A helical minibinder for a grass 3'-5' exonuclease domain protein

The site mixes nonpolar side chains with carboxylates, amides and exposed backbone, so a binder must cover greasy surface while compensating any polar groups it strips of water. The target is a 3'-5' exonuclease domain-containing protein from the grasses (Poaceae), and the binder is a 63-residue helical miniprotein. All structures and binding effects here come from evaluating computer-built interfaces, not from experiment.

Target: MRKRSTYAYDTDVVMDDGTTIRTTVTNSGDAVKLFLKEVYKYGQHLIVGLDTEWRTINHRDGHHSHRMAVLQLCVGYSCLVFQIVRADYVPAVLKAFLACPNHSFVGVGVDNDVERLYDDCKILVANAVDLRYVAAEVLSRPELRKVGLKTLTREVMGVHIDKPMELTKSRWSQPLSMEQVRYACIDAFVSYEIGRLLLIAAQRAGDSAATGATFLQFMSFELP

Starting binder: SFAERRAEFILEMMRESKDKKVQERYMAILERYRAKLDSGELDPETAATLRRVLREAEEVLAR

Predicted starting complex, target first:
Amino acid sequence: MRKRSTYAYDTDVVMDDGTTIRTTVTNSGDAVKLFLKEVYKYGQHLIVGLDTEWRTINHRDGHHSHRMAVLQLCVGYSCLVFQIVRADYVPAVLKAFLACPNHSFVGVGVDNDVERLYDDCKILVANAVDLRYVAAEVLSRPELRKVGLKTLTREVMGVHIDKPMELTKSRWSQPLSMEQVRYACIDAFVSYEIGRLLLIAAQRAGDSAATGATFLQFMSFELP
Amino acid sequence: SFAERRAEFILEMMRESKDKKVQERYMAILERYRAKLDSGELDPETAATLRRVLREAEEVLAR
């Protein structure tokens, strides 16, 4: 049985405001292990931006299905873009990291990503936290429960992000373009940063009974 | 359902852990299902499974 062809490289993803995210792009289980080794240096209780990209499978009966292609994990200014669909293996340390209850894996509609990770990869994420519900509670804005990532990024960070529709529908199971890497990284980073900002806002609101339950979801976290 | 499988996985991880703090964090995640149970919107089989998982998780913490 021959091994899959693997790659791993680092690149800087630079946002319009100059924010720079060191991004590891890989299909190598060994490279994922190295990324996680560095992430553990940030602490034992992390907020982690989680996002995914999917590939479309067109079945002969006209039915379409979607399969996990890319997993992104962002902590601070460090991001992993793991092309899991082409991976040589999924390391046990990645599975343990995602199952660890000390970390909070945050995103918009993140339960969909987590369900697909289980369905396609048999990976369970223990603590997935939907940023929409956190934002709605912390900011006392119930309408935020229904918004997408673009809107939430604008409302919480004051930053505008654009992702062309053709990138969303693009071929994520093929070698990744730099444009694909850029948008995969930015989605995970803004998820991380929104989570971080909402935690700070919840801590400043402090003793409000209205924010207590949401704040308890974050109380165990150490800011990096 | 996915909710049932995730809840059962978390219970398994609680049983395997020897660290009370880790068990408490898993329990906090499972507690989110109580709101869904209280809503009455879950099908009876899923609700029964989640109630069992919550009860068994409480027993793990009580040891």

Each mutant is built on and compared with the baseline, the best design up to that point.

Mutant 1. My guess is that R6M weakens predicted binding. Binder R6, in helix 1, forms a salt bridge with target D111 and hydrogen-bonds to the backbone of target V125 and A126. Methionine simply rests against target L124, which seems poor compensation for those polar interactions. R6 stays.

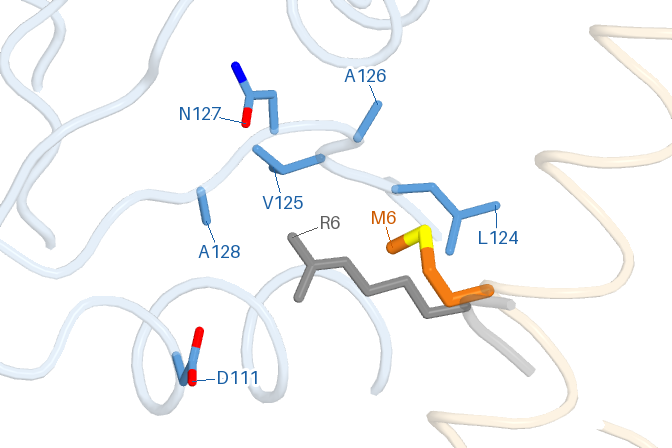
R6M near target D111, L124, V125 and A126, with the old side chain gray, the new one orange and target residues blue. Each close-up shows one of several predicted models, with close polar atoms joined by dashes; only those that persist from model to model count as bonds in the text.

Mutant 2. After R25V, the binder is predicted to bind far more loosely. Binder R25, in helix 2, lies against target P101 and N102 and hydrogen-bonds to the latter. The mutant has no reliable bound orientation, so I can only infer that valine is too short and nonpolar for this job. R25 is retained.

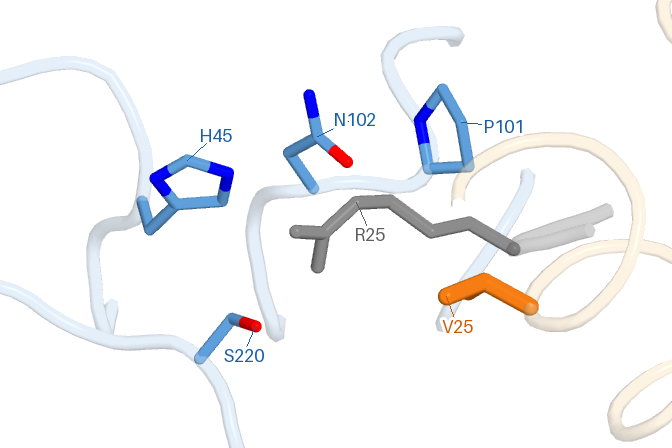
R25V beside target H45, P101 and N102.

Mutant 3. With R6H in place, modelled binding is stronger than for the baseline. Histidine gives up the salt bridge to target D111 but keeps the hydrogen bonds to the target backbone at V125 and A126, while binder I10 now meets A126. Set against methionine, this suggests that the backbone bonds matter more than the charge, and that a compact ring makes them comfortably. H6 enters the baseline.

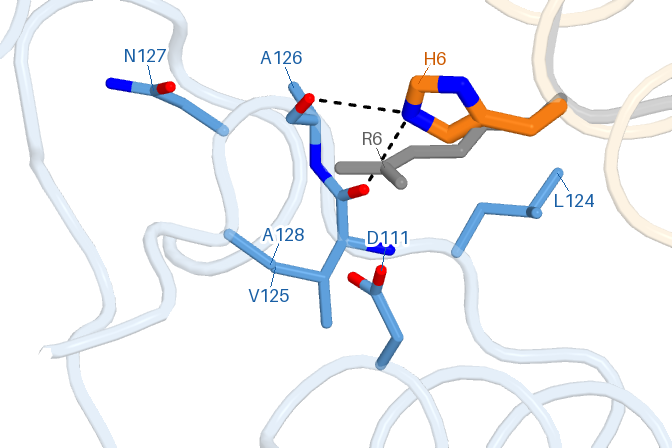
R6H with target D111, V125 and A126.

Mutant 4. Computed affinity following F9I turns out lower. In binder helix 1, phenylalanine touches target A99 and L124; isoleucine keeps L124 and exchanges A99 for target Y118. Binder R5 meanwhile leaves Y118 and pairs with target E115. That rearrangement may be costly, though the contacts do not settle the cause. The substitution is dropped.

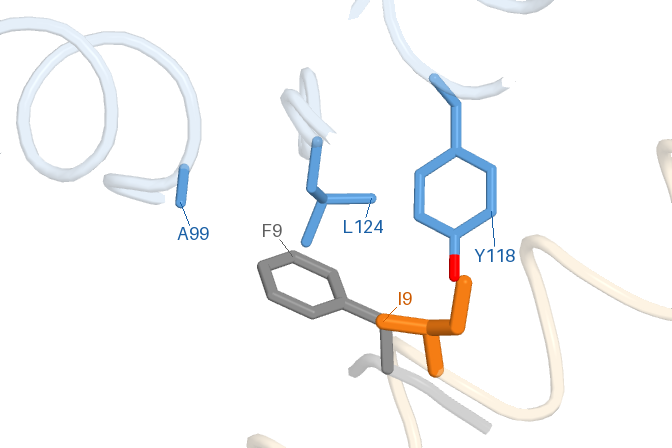
F9I among target A99, Y118 and L124.

Mutant 5. With F9I/R25H/R32E, affinity is expected to fall sharply, and the baseline stands. Besides changing F9, this replaces binder R25, here hydrogen-bonded to target H45 and N102, and R32, which reaches from helix 2 to bond with target N127 and the A128 backbone. No convincing complex emerges. Losing the arginines plausibly adds to the cost of F9I, but their shares cannot be separated.

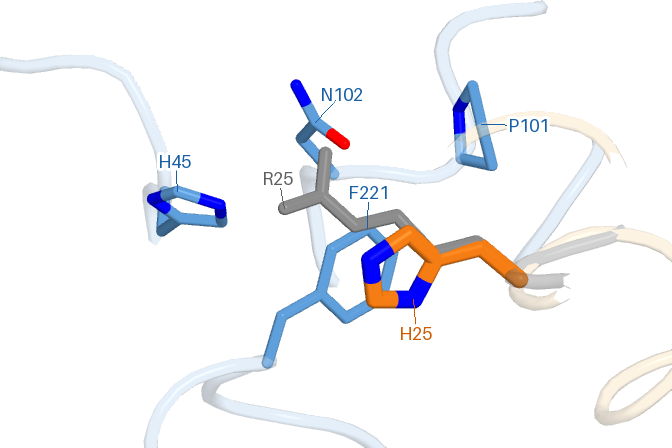
R25H near target H45, P101 and N102, with the mutant superimposed on the earlier design's pose.

Mutant 6. I would guess from the model that F2Y strengthens binding. Tyrosine, at the start of binder helix 1, preserves the ring's contacts with target V114, E115 and Y118 and extends to L124. Binder R5 also regains a hydrogen bond to target Y118. The slightly longer aromatic may fill this patch better, and Y2 is carried forward.

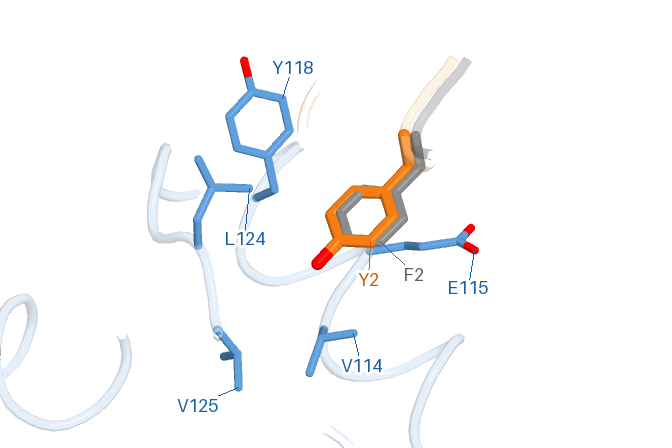
F2Y against target V114, E115, Y118 and L124.

Mutant 7. After R5K, the binder is predicted to bind much as before. Lysine still leans from helix 1 onto target Y118 but lacks arginine's hydrogen bond to it. A long, positive side chain apparently suffices without that bond. The baseline keeps R5.

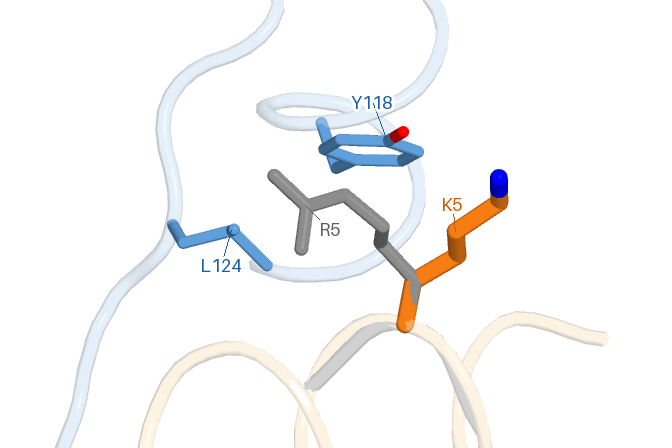
R5K beside target Y118 and L124.

Mutant 8. With I29D in place, computed binding is far weaker than for the baseline. Binder I29, in helix 2, nestles against target P101, A126 and N127. The mutant cannot be placed with confidence, presumably because burying a carboxylate here costs both hydration and nonpolar contact. I29 stays.

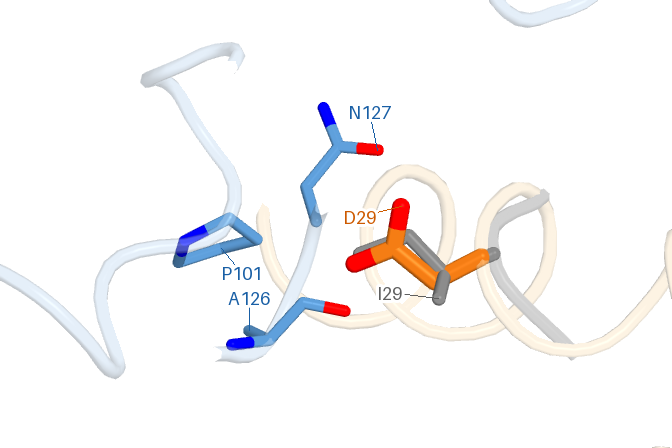
I29D near target P101, A126 and N127, overlaid on the earlier design's pose.

Mutant 9. Predicted affinity following P44A is essentially unchanged. Neither proline nor alanine at this position in binder helix 3 makes lasting contact with the target, which probably explains the indifference. P44 remains.

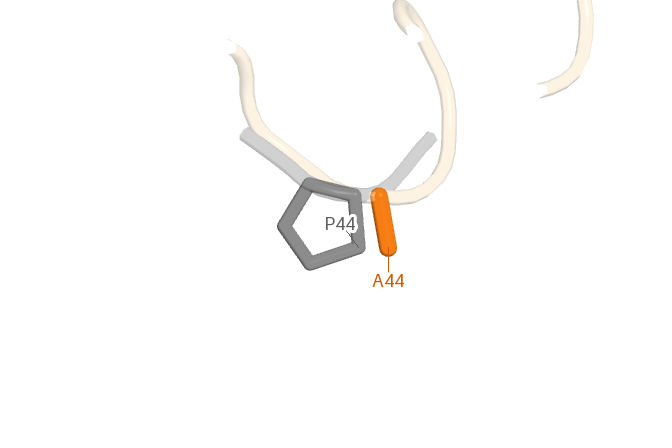
P44A, with no target residue near enough to draw.

Mutant 10. Given F9K/M13L/L54I, affinity is expected to increase. Binder K9 keeps phenylalanine's contact with target L124, presumably through its methylenes, but loses A99. One turn along, binder L13 grazes both, where methionine had no steady contact. Binder position 54, in helix 3, engages the target in neither form. Elsewhere, binder R5 trades its hydrogen bond to target Y118 for a salt bridge to D119, and binder Y2 leaves target L124. No single substitution can take the credit, and all three join the baseline.

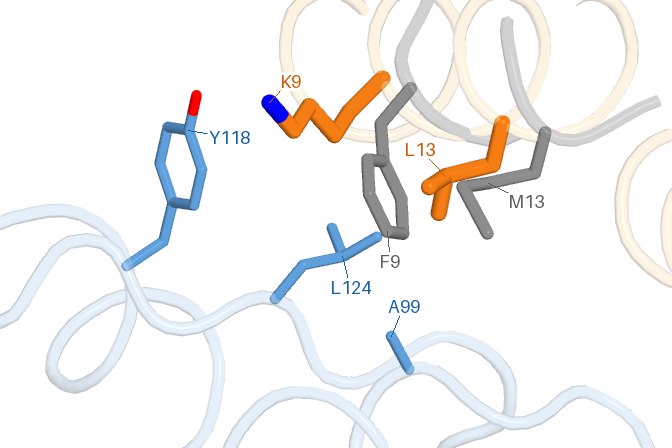
F9K and M13L with target A99, Y118 and L124.

Mutant 11. My prediction is that Y2A/R5E/Q23F greatly weakens binding. Alanine removes the binder ring covering target V114, E115 and Y118, and glutamate reverses the charge that pairs with target E115 and D119. Binder Q23, in helix 2, has no stable contact to lose. I suspect lost packing and charge repulsion, but there is no dependable complex to inspect. None is kept.

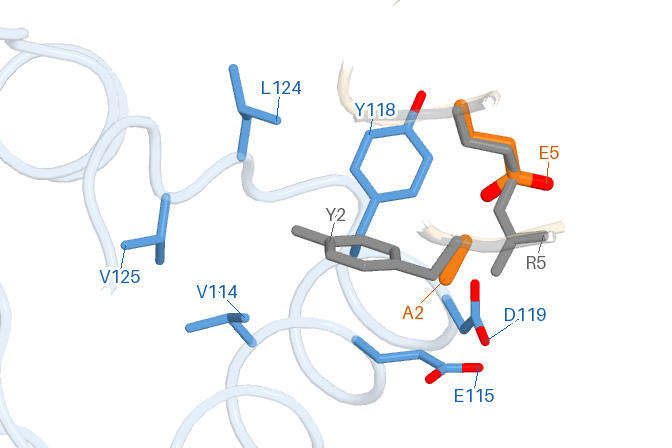
Y2A and R5E near target V114, E115, Y118 and D119, overlaid on the earlier design's pose.

Mutant 12. After R5N/K9S/A28G, the modelled binder likely holds more loosely. Binder N5 still touches target Y118, but the salt bridges to E115 and D119 are gone. Binder S9 retains target L124, while G28, in binder helix 2, loses alanine's faint touch on target Q217 and F218. Binder V22 picks up target P101. Lost charge pairing could be responsible, as could the poor helix propensity of the new residues. The baseline holds.

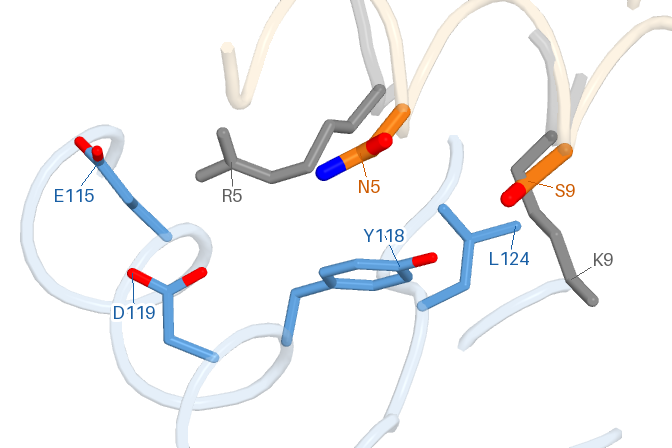
R5N and K9S with target E115, Y118, D119 and L124.

Mutant 13. With R5H/A28L/R32Y in place, predicted binding is much weaker than for the baseline. The binder moves to another surface: its H5 skims target G158 and V159, its L28 meets target A201, R204 and A205, and its Y32 lies on target I200. Removing the arginines that tie it to target E115, D119, N127 and A128 may be what releases it from the original site. These substitutions are discarded.

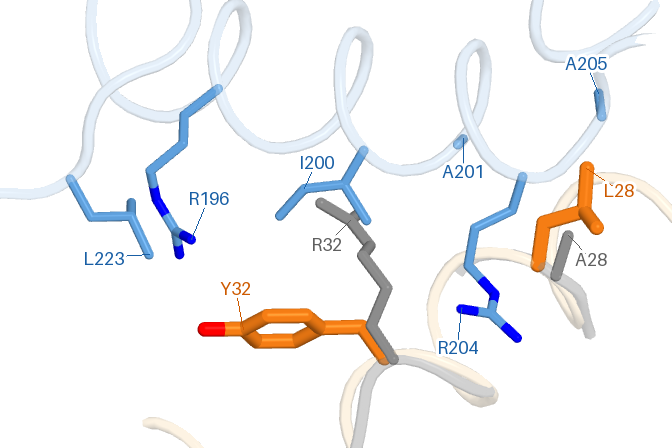
R32Y and A28L near target I200, A201, R204 and A205, with the old binder superimposed on the new pose.

Mutant 14. Computed affinity following A28V comes out about the same. Binder A28 only brushes target Q217 and F218, and valine makes no persistent contact, so this rim position seems to contribute little directly. A28 is retained.

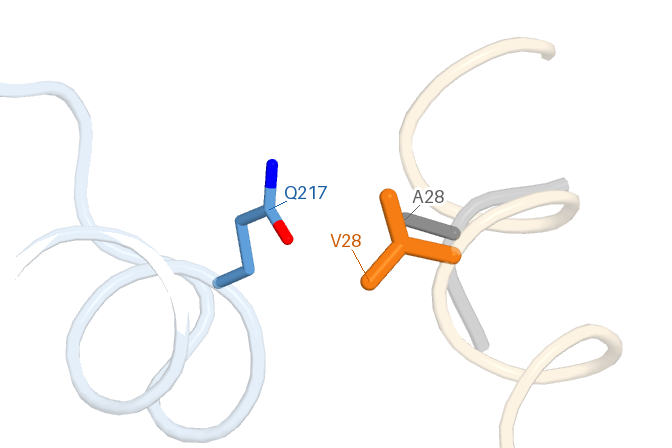
A28V beside target Q217.

Mutant 15. With K9R, modelled affinity will probably stay put. Arginine keeps lysine's contact with target L124 and adds target Y118, to no evident benefit. The two long cations appear interchangeable here, and K9 stays.

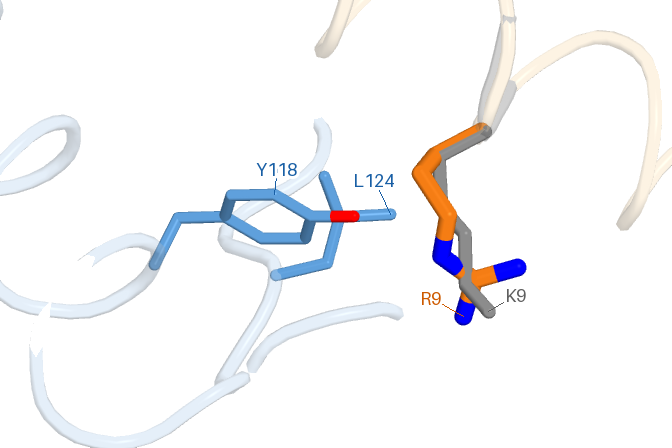
K9R with target Y118 and L124.

The best design overall is mutant 10, which carries F2Y/R6H/F9K/M13L/L54I. Its interface is confidently modelled, and it is predicted to bind far better than the starting binder.

Final binder: SYAERHAEKILELMRESKDKKVQERYMAILERYRAKLDSGELDPETAATLRRVIREAEEVLAR

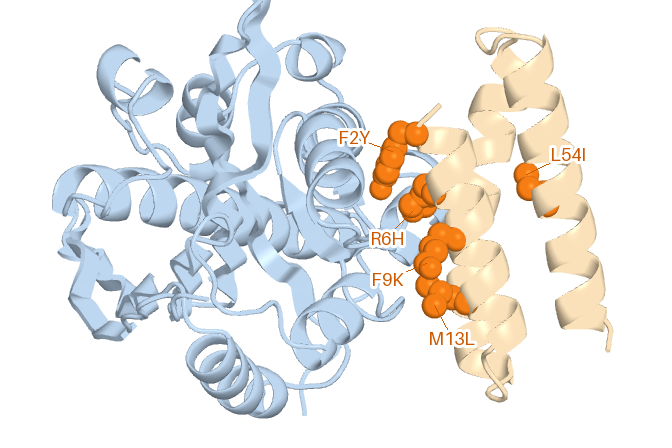
The final complex, with the target pale blue, the binder pale orange and side chains that differ from the start as orange spheres.

On binder helix 1, the predictions favor tyrosine at position 2 against target V114, E115 and Y118, and a long cation at position 5 over target Y118, near the acidic E115 and D119. Binder position 6 should hydrogen-bond to the target backbone at V125 and A126, with histidine the best of those tried and binder I10 packing alongside. At binder position 9, lysine or arginine serves against target L124, at least in the company of binder L13 and I54.

On binder helix 2, they favor keeping R25 at target P101 and N102, and the nonpolar I29 against target P101, A126 and N127. Binder Y26 hydrogen-bonds to the target A99 backbone, and binder R32 to target N127 and the A128 backbone, although Y26 is never varied and R32 never alone. The binder changes to avoid are a purely nonpolar side chain at 6, isoleucine at 9, a short hydrophobe at 25, a carboxylate at 29 and, on the less direct evidence of combined substitutions, loss of the ring at 2 or the positive side chains at 5 and 32.